# Side-chain replacements in a minibinder against the GTPase Der

A phenylalanine stands in the middle of a short target strand, with an isoleucine two places before it and a tyrosine immediately after. The strand belongs to an EngA-type G domain of the GTPase Der from Chlorobaculum tepidum, here paired with a 64-residue minibinder. Nothing is measured in the laboratory: all structures are computed, and every outcome is judged from the predicted interface.

Target sequence: IKLAVLGRPNVGKSSLVNALLGTERHIVSDVPGTTRDAIDSVLKRNGEEYVLIDTAGLRKRTKIDAGIEFYSSLRTARAIERCDVALVLLDARLGLESQDMKIIHMAIERKKGVLILVNKWDLVEKDSKTSKAFTDNLQNQLGNIGYIPVIFTSALTKKNCYRAIDTAAEIALNRR

Starting binder: MIRYSLKYQEKPDRTYLTVTMTDDDTGEEEVGMFSFKEPEKAKALRARLQGMSDDEVVRFVRSL

Computed backbone of the complex, before any changes:
Amino acid sequence: IKLAVLGRPNVGKSSLVNALLGTERHIVSDVPGTTRDAIDSVLKRNGEEYVLIDTAGLRKRTKIDAGIEFYSSLRTARAIERCDVALVLLDARLGLESQDMKIIHMAIERKKGVLILVNKWDLVEKDSKTSKAFTDNLQNQLGNIGYIPVIFTSALTKKNCYRAIDTAAEIALNRR
Amino acid sequence: MIRYSLKYQEKPDRTYLTVTMTDDDTGEEEVGMFSFKEPEKAKALRARLQGMSDDEVVRFVRSL
């Protein structure tokens, strides 16, 4: 199952990938007969193999200062073309912004599975109503695409990161 | 054929620099968006890009 990890800068794409893969970098070399590119990463979970598309570059920041994050619409479009499910990350503190909507629509237009991950949930002050209020507002902003599943994640605490992978697998299987 | 525009935004916790590259022939847009902890780094990159030709900017963004 091929997963694209997508989102605006500073939503935690690299942190999520690092949390899923641990501290070791898994660069897929060109091997005859594989569907994996040299810039992808491989996640193995419960006997299943997941390809995290175009994620090797998320851990390489030597072309730009380490404090700088970058988003490319071209690389996003290419990752969407190759994926089974688009994992679209939002920053819990910022919510849904216009570029986030463009990414979601791009995946929908290409008829890919979509899963929204509200990341950095650990940084939001919470009470019993916080996640429901956020979800209600998010669904209102999404309008007719409010059917898209949403999971709240934290790459720092690893909360729900593997649940996100399991949910993405269900989406991919249901779309076969 | 390809032209670019820059958008600079300071927000409370980060500064963003957005490069929008438009193909005049097709109308297609390509976006590169940078996020910085320090506004001075965003200003430095903006100045660097403003000193480049259109082709140089496109190659720089696509190389990332």
């Amino acid at each position: 199952i091929k997963l694209a990890v997508l989102g605006r800068p500073n939503v935690g794409k690299s942190s999520l990938v690092n949390a899923l893969l641990g501290t070791e970098r898994h660069i897929v070399s060109d091997v005859p007969g594989t569907t994996r590119d040299a810039i992808d990463s491989v996640l193995k979970r419960n006997g299943e193999e997941y390809v995290l598309i175009d994620t090797a570059g998320l851990r390489k920041r030597t072309k730009i200062d380490a404090g700088i994050e970058f988003y490319s619409s071209l690389r996003t479009a290419r990752a969407i073309e190759r994926c089974d499910v688009a994992l679209v990350l939002l920053d819990a503190r910022l919510g849904l912004e216009s570029q986030d909507m463009k990414i979601i629509h791009m995946a929908i237009e290409r008829k890919k599975g979509v899963l929204i991950l509200v990341n950095k949930w650990d940084l939001v002050e919470k009470d019993s109503k916080t996640s429901k209020a956020f979800t209600d507002n998010l669904q209102n902003q999404l309008g007719n695409i409010g059917y898209i599943p949403v999971i709240f994640t934290s790459a720092l605490t690893k909360k729900n990161c593997y649940r996100a992978i399991d949910t993405a697998a269900e989406i991919a299987l249901n779309r076969r | 054929m390809i032209r670019y525009s820059l958008k600079y935004q300071e927000k409370p916790d980060r500064t963003y620099l957005t490069v929008t590259m438009t193909d005049d022939d097709t109308g297609e847009e390509e976006v590169g968006m940078f996020s910085f902890k320090e506004p001075e780094k965003a200003k430095a990159l903006r100045a660097r890009l403003q000193g480049m030709s259109d082709d140089e900017v496109v190659r720089f963004v696509r190389s990332l």

Initially, the binder's third strand runs alongside the target strand, with Val31, Met33 and Ser35 making backbone hydrogen bonds to target Ser73, Tyr71 and Glu69, respectively. Binder Phe34, Val61 and Leu64 gather around target Phe70. Each mutant derives from the best design so far, the incumbent, and all replacements are in the binder.

## Gly32 to Tyr and Ser35 to Val

After these two third-strand replacements, the binder is predicted to hold the target more loosely than the incumbent does. Tyr32 lies against target Phe70 and Ser72, where glycine made little contact, and Val35 keeps the backbone bond to target Glu69. However, binder Glu30, Phe34 and Phe36 each lose a contact, suggesting that the added bulk disturbs neighbouring packing.

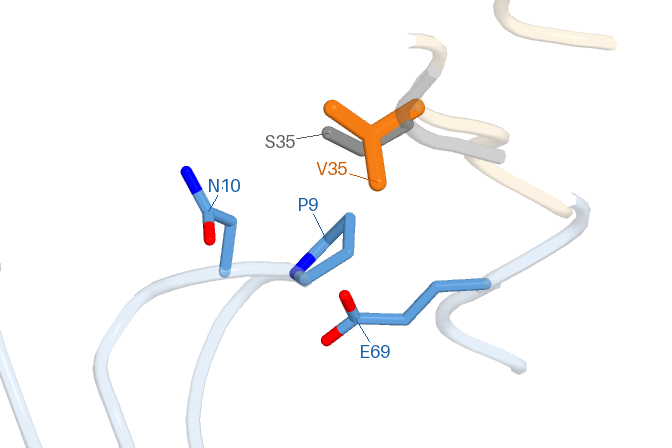
Ser35 to Val, with the old side chain gray, the new one orange, and target Pro9, Asn10 and Glu69 blue. Each close-up shows one of several predicted models, with close polar atoms joined by dashes; the description keeps to bonds found in a majority of the models.

## Glu30 to Val and Ser35 to Trp

Relative to the incumbent, this mutant is expected to bind worse. The binder shifts: the backbone at position 35 pairs with target Gly67 instead of Glu69, and position 30 leaves target Leu74 for Phe70 and Ser72. Tryptophan may be too large for the serine's place beside target Pro9.

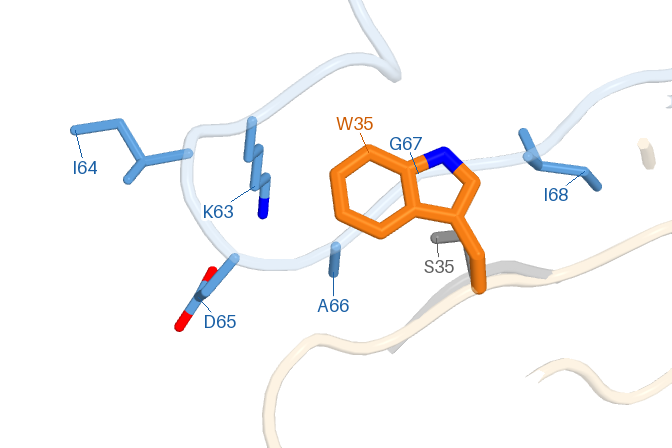
Ser35 to Trp near target Asp65, Ala66 and Gly67, with the old binder laid onto the new pose.

## Met33 to Trp and Leu64 to Trp

Versus the incumbent, the double tryptophan mutant binds about equally well in the model. Trp33 retains methionine's partners and adds target Arg8, while the terminal Trp64 stays on target Phe70 and reaches Arg61, Asp65 and Ile68. Binder Phe34 loses target Ile64 and Ile68, so gains and losses may cancel. The starting design remains the incumbent.

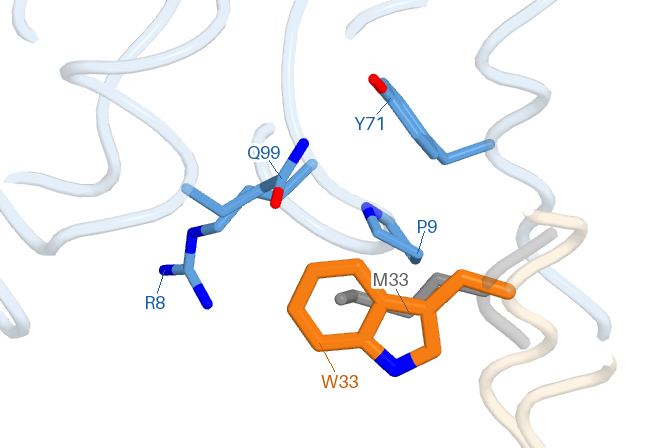
Met33 to Trp among target Arg8, Pro9, Tyr71 and Gln99.

## Val31 to Leu and Leu64 to Phe

Set against the incumbent, this mutant shows superior predicted binding, and both replacements are carried forward. Leu31 preserves the hydrogen bonds to target Ser73. Position 64 gives up target Lys63, Ile64 and Arg75 and rests on Ile68 and Phe70. An aromatic ring plausibly suits this hydrophobic pair, although neither replacement is tested alone.

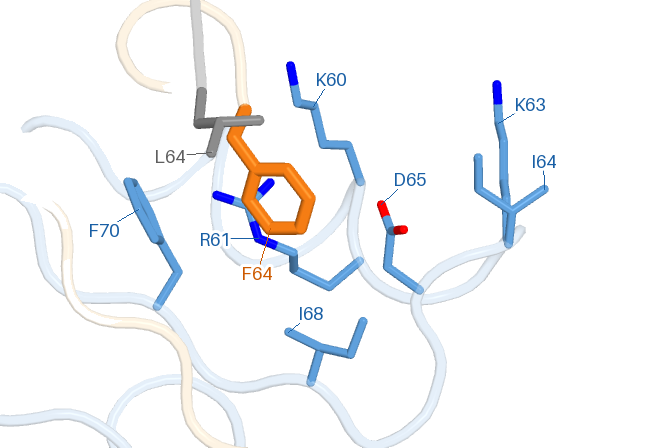
Leu64 to Phe beside target Lys63, Ile64, Ile68 and Phe70.

## Leu31 to Gln and Ser63 to Gln

With two new glutamines, the modelled hold on the target is far looser than the incumbent's. Gln31 still bonds to target Ser73, and Gln63, on the second helix, reaches target Arg36 where serine had no steady partner. These contacts do not explain the loss.

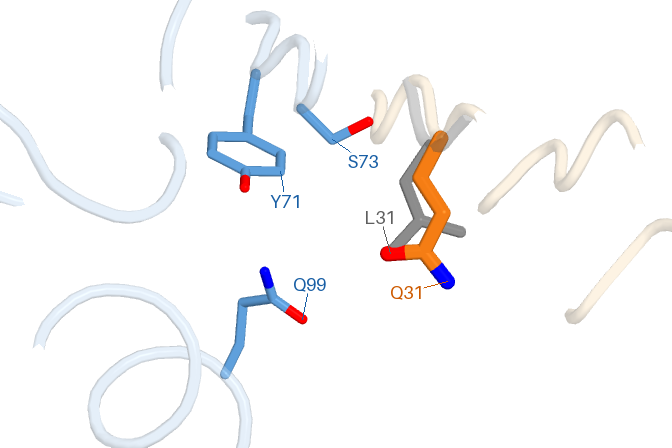
Leu31 to Gln near target Tyr71, Ser73 and Gln99.

## Tyr4 to His, Leu31 to Val and Phe64 to Ala

This triple mutant is expected to bind far worse than the incumbent, and it cannot be placed reliably on the target. Tyr4 had no stable contact, and valine served at position 31 originally. Suspicion therefore falls on Ala64, whose methyl group is probably too small to cover target Ile68 and Phe70.

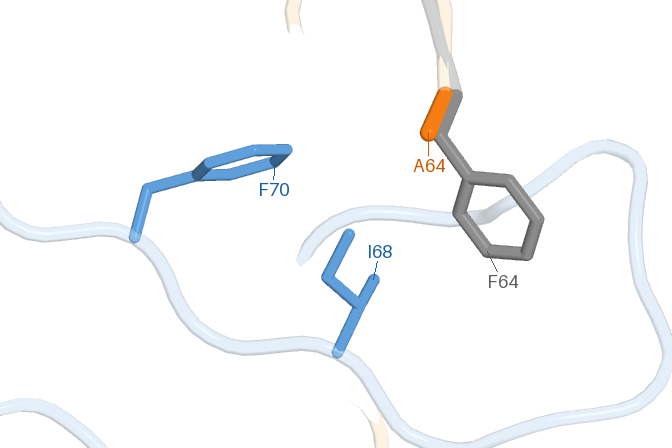
Phe64 to Ala beside target Ile68 and Phe70, with the old binder laid onto the new pose.

## Met33 to Leu, Arg62 to Gln and Ser63 to Tyr

Versus the incumbent, this combination is computed to bind far worse. No dependable arrangement emerges. Met33 had lain against target Pro9 and Tyr71, whereas the two helix residues made little or no contact. Branched leucine may fit there less well than flexible methionine, but any of the three replacements could be responsible.

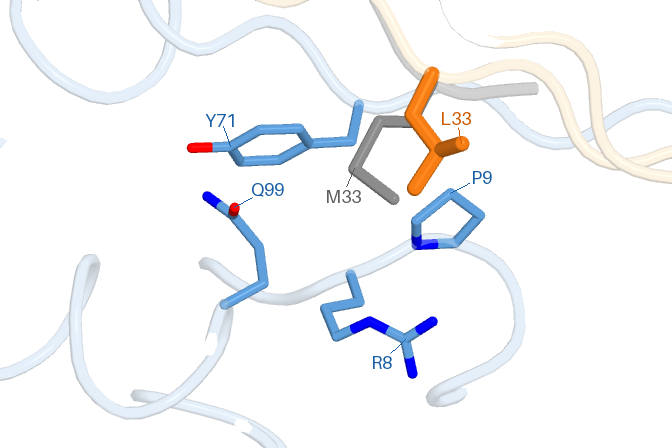
Met33 to Leu with target Arg8, Pro9, Tyr71 and Gln99.

## Asp13 to Glu, Leu31 to Val and Phe64 to Ala

When this mutant is compared with the incumbent, its predicted binding proves far inferior. Its placement is again uncertain. Loop residue Asp13 only grazed target Arg93, so removal of the ring that covered target Ile68 and Phe70 is once more the likelier cause.

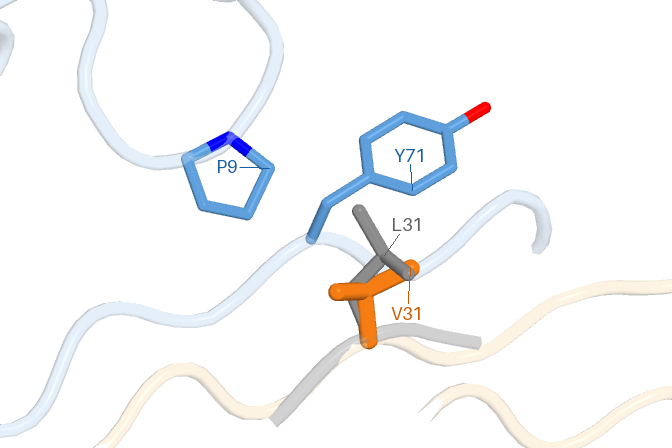
Leu31 to Val near target Pro9 and Tyr71, with the old binder laid onto the new pose.

## Lys11 to Arg and Leu31 to Val

After these replacements, the binder is predicted to hold on slightly more tightly, and it becomes the incumbent. Arg11, on the first strand, remains close to the like charge of target Arg8 but gains a salt bridge to target Glu97, which may offset the repulsion. Val31 keeps the bonds to target Ser73, and valine's preference for strands could also contribute.

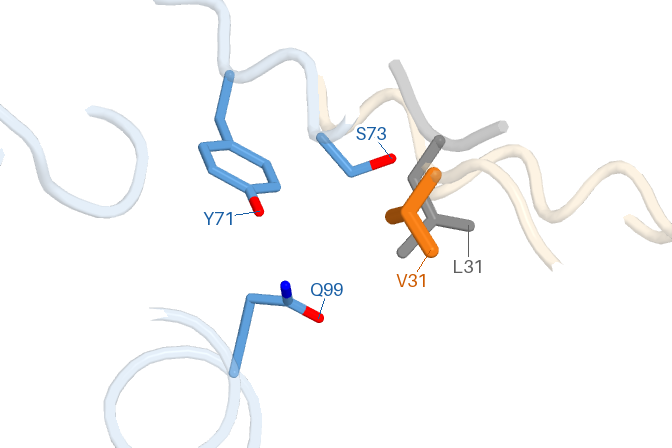
Leu31 to Val near target Tyr71, Ser73 and Gln99.

## Arg11 to Lys and Arg48 to Lys

Relative to the incumbent, the double lysine mutant is expected to bind about the same, and it is not retained. Position 11 loses both the bridge to target Glu97 and its proximity to target Arg8, perhaps an even exchange. Position 48, on the first helix, has no steady partner in either form.

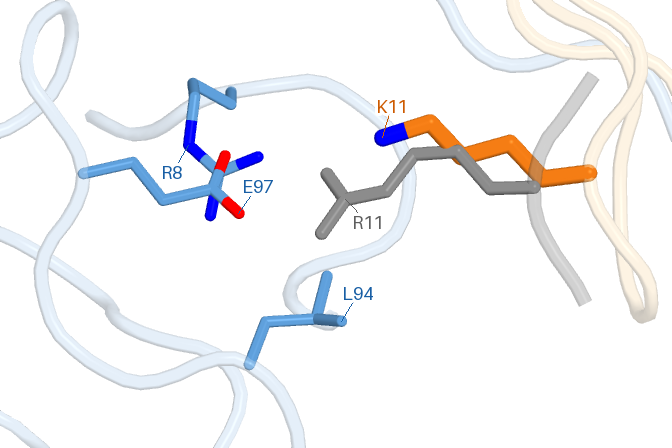
Arg11 to Lys with target Arg8, Leu94 and Glu97.

## Asp13 to Glu and Pro39 to Glu

In the model, this mutant binds about as well as the incumbent, which stays in place. Glu13 forms a salt bridge with target Arg93, where aspartate merely brushed Asn10 and Leu94. Position 39 makes no lasting contact before or after. The added bridge brings no evident benefit in this pairing.

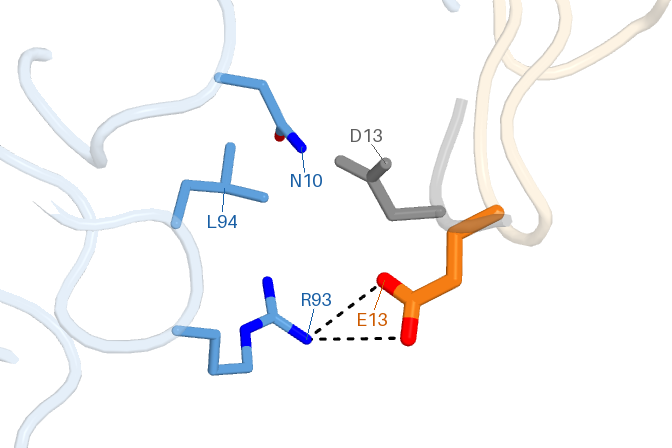
Asp13 to Glu near target Asn10, Arg93 and Leu94.

## Met1 to Gly, Tyr4 to His and Asp13 to Glu

Set against the incumbent, this mutant has slightly superior computed binding, and all three replacements are kept. The longer Glu13 now lies against target Leu94, while positions 1 and 4 have no steady target contact. The new packing may help, but Glu13 gave no gain in the preceding mutant, so the cause remains uncertain.

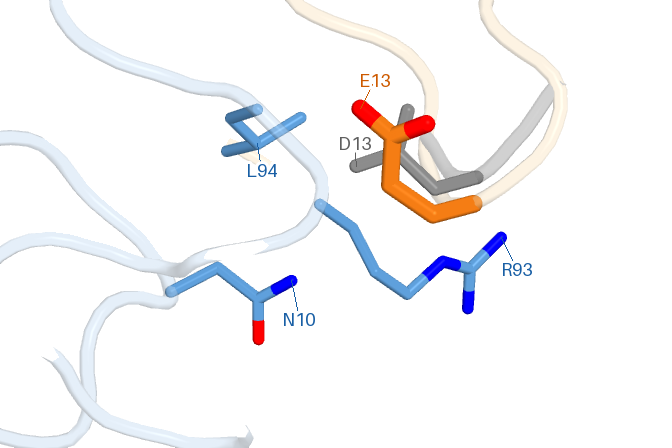
Asp13 to Glu beside target Asn10, Arg93 and Leu94.

## Met33 to Val and Lys37 to Leu

With this pair, the predicted hold is looser than the incumbent's. Val33 maintains contact with target Pro9 and Tyr71, but Leu37 loses the packing and backbone bond that lysine made with target Gly67. Fraying at that end of the pairing, or a poorer fit of the short valine, could account for the decline.

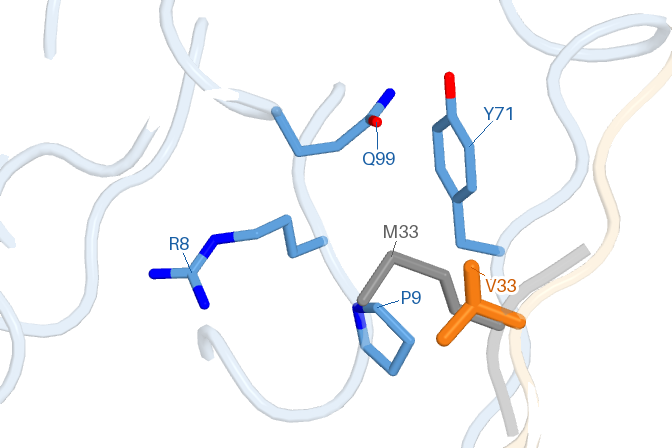
Met33 to Val among target Arg8, Pro9, Tyr71 and Gln99.

## Phe34 to Met and Ser35 to Asp

Relative to the incumbent, this mutant is expected to bind far worse. Met34 still touches target Phe70 and Asp35 still pairs with target Glu69, though binder Phe36 loses target Ile68. Plausible causes are the loss of aromatic packing and the arrival of a negative charge near a target glutamate.

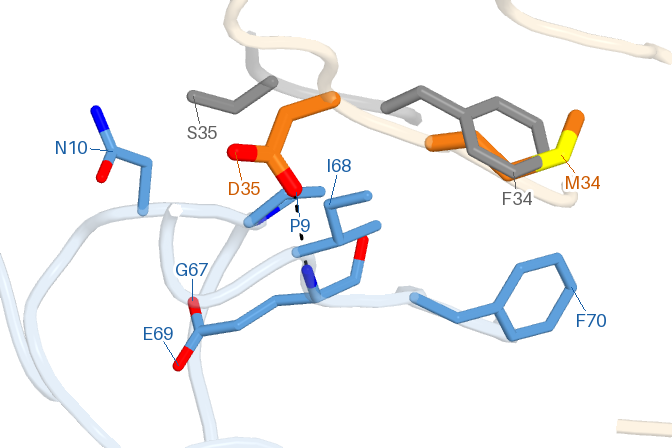
Ser35 to Asp and Phe34 to Met with target Pro9, Ile68, Glu69 and Phe70.

## Glu13 to Asp and Phe64 to Leu

Versus the incumbent, this double reversion is modelled to bind about equally well, and it is not adopted. Asp13 trades packing on target Leu94 for a salt bridge to Arg93. Leu64 preserves both the contact with target Phe70 and the backbone hydrogen bond to Arg75, suggesting that a large aliphatic side chain can suffice here.

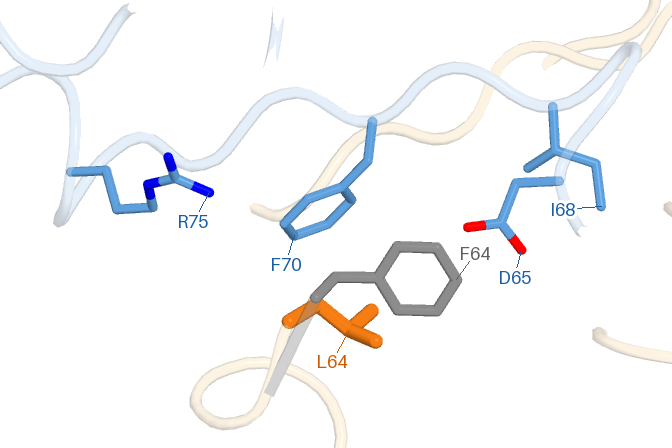
Phe64 to Leu beside target Asp65, Ile68, Phe70 and Arg75.

## The resulting design and the target's preferences

The best design overall carries Met1 to Gly, Tyr4 to His, Lys11 to Arg, Asp13 to Glu and Leu64 to Phe. It is predicted to bind far better than the starting design, with moderate confidence in its interface.

Final binder: GIRHSLKYQERPERTYLTVTMTDDDTGEEEVGMFSFKEPEKAKALRARLQGMSDDEVVRFVRSF

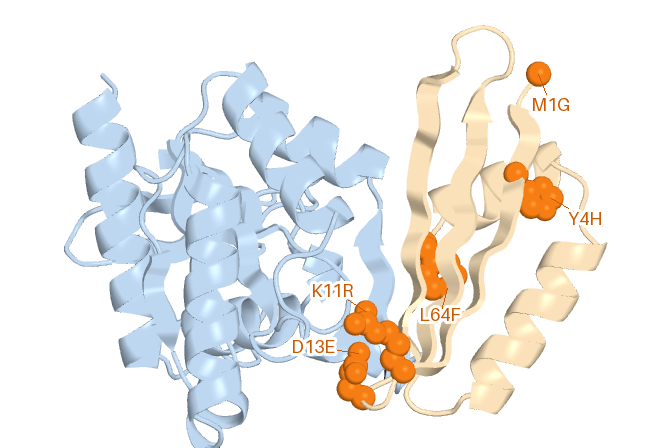
The final complex, with the target pale blue, the binder pale orange and side chains that differ from the start as orange spheres.

The predictions favor a binder whose backbone at positions 31, 33, 35 and 37 pairs with target Ser73, Tyr71, Glu69 and Gly67. Valine or leucine suits position 31. At position 33, methionine covers target Pro9 and Tyr71, and tryptophan appears tolerated, whereas mutants carrying leucine or valine fare worse. Position 35 seems best left as a small, neutral serine, since every mutant altering it declines, although each also carries another replacement.

The predictions also favor hydrophobic cover for target Ile68 and Phe70, supplied by binder Phe34, Phe36, Val61 and a phenylalanine or leucine at position 64. Alanine at 64 is the clearest thing to avoid, because all the replacements that accompany it appear in the final design. More tentatively, bulk at position 32 and larger residues at 63 are disfavored. Peripheral positions 11 and 13 accept either of the similarly charged residues tried, and their salt bridges appear to matter less than the paired strand and its hydrophobic cover.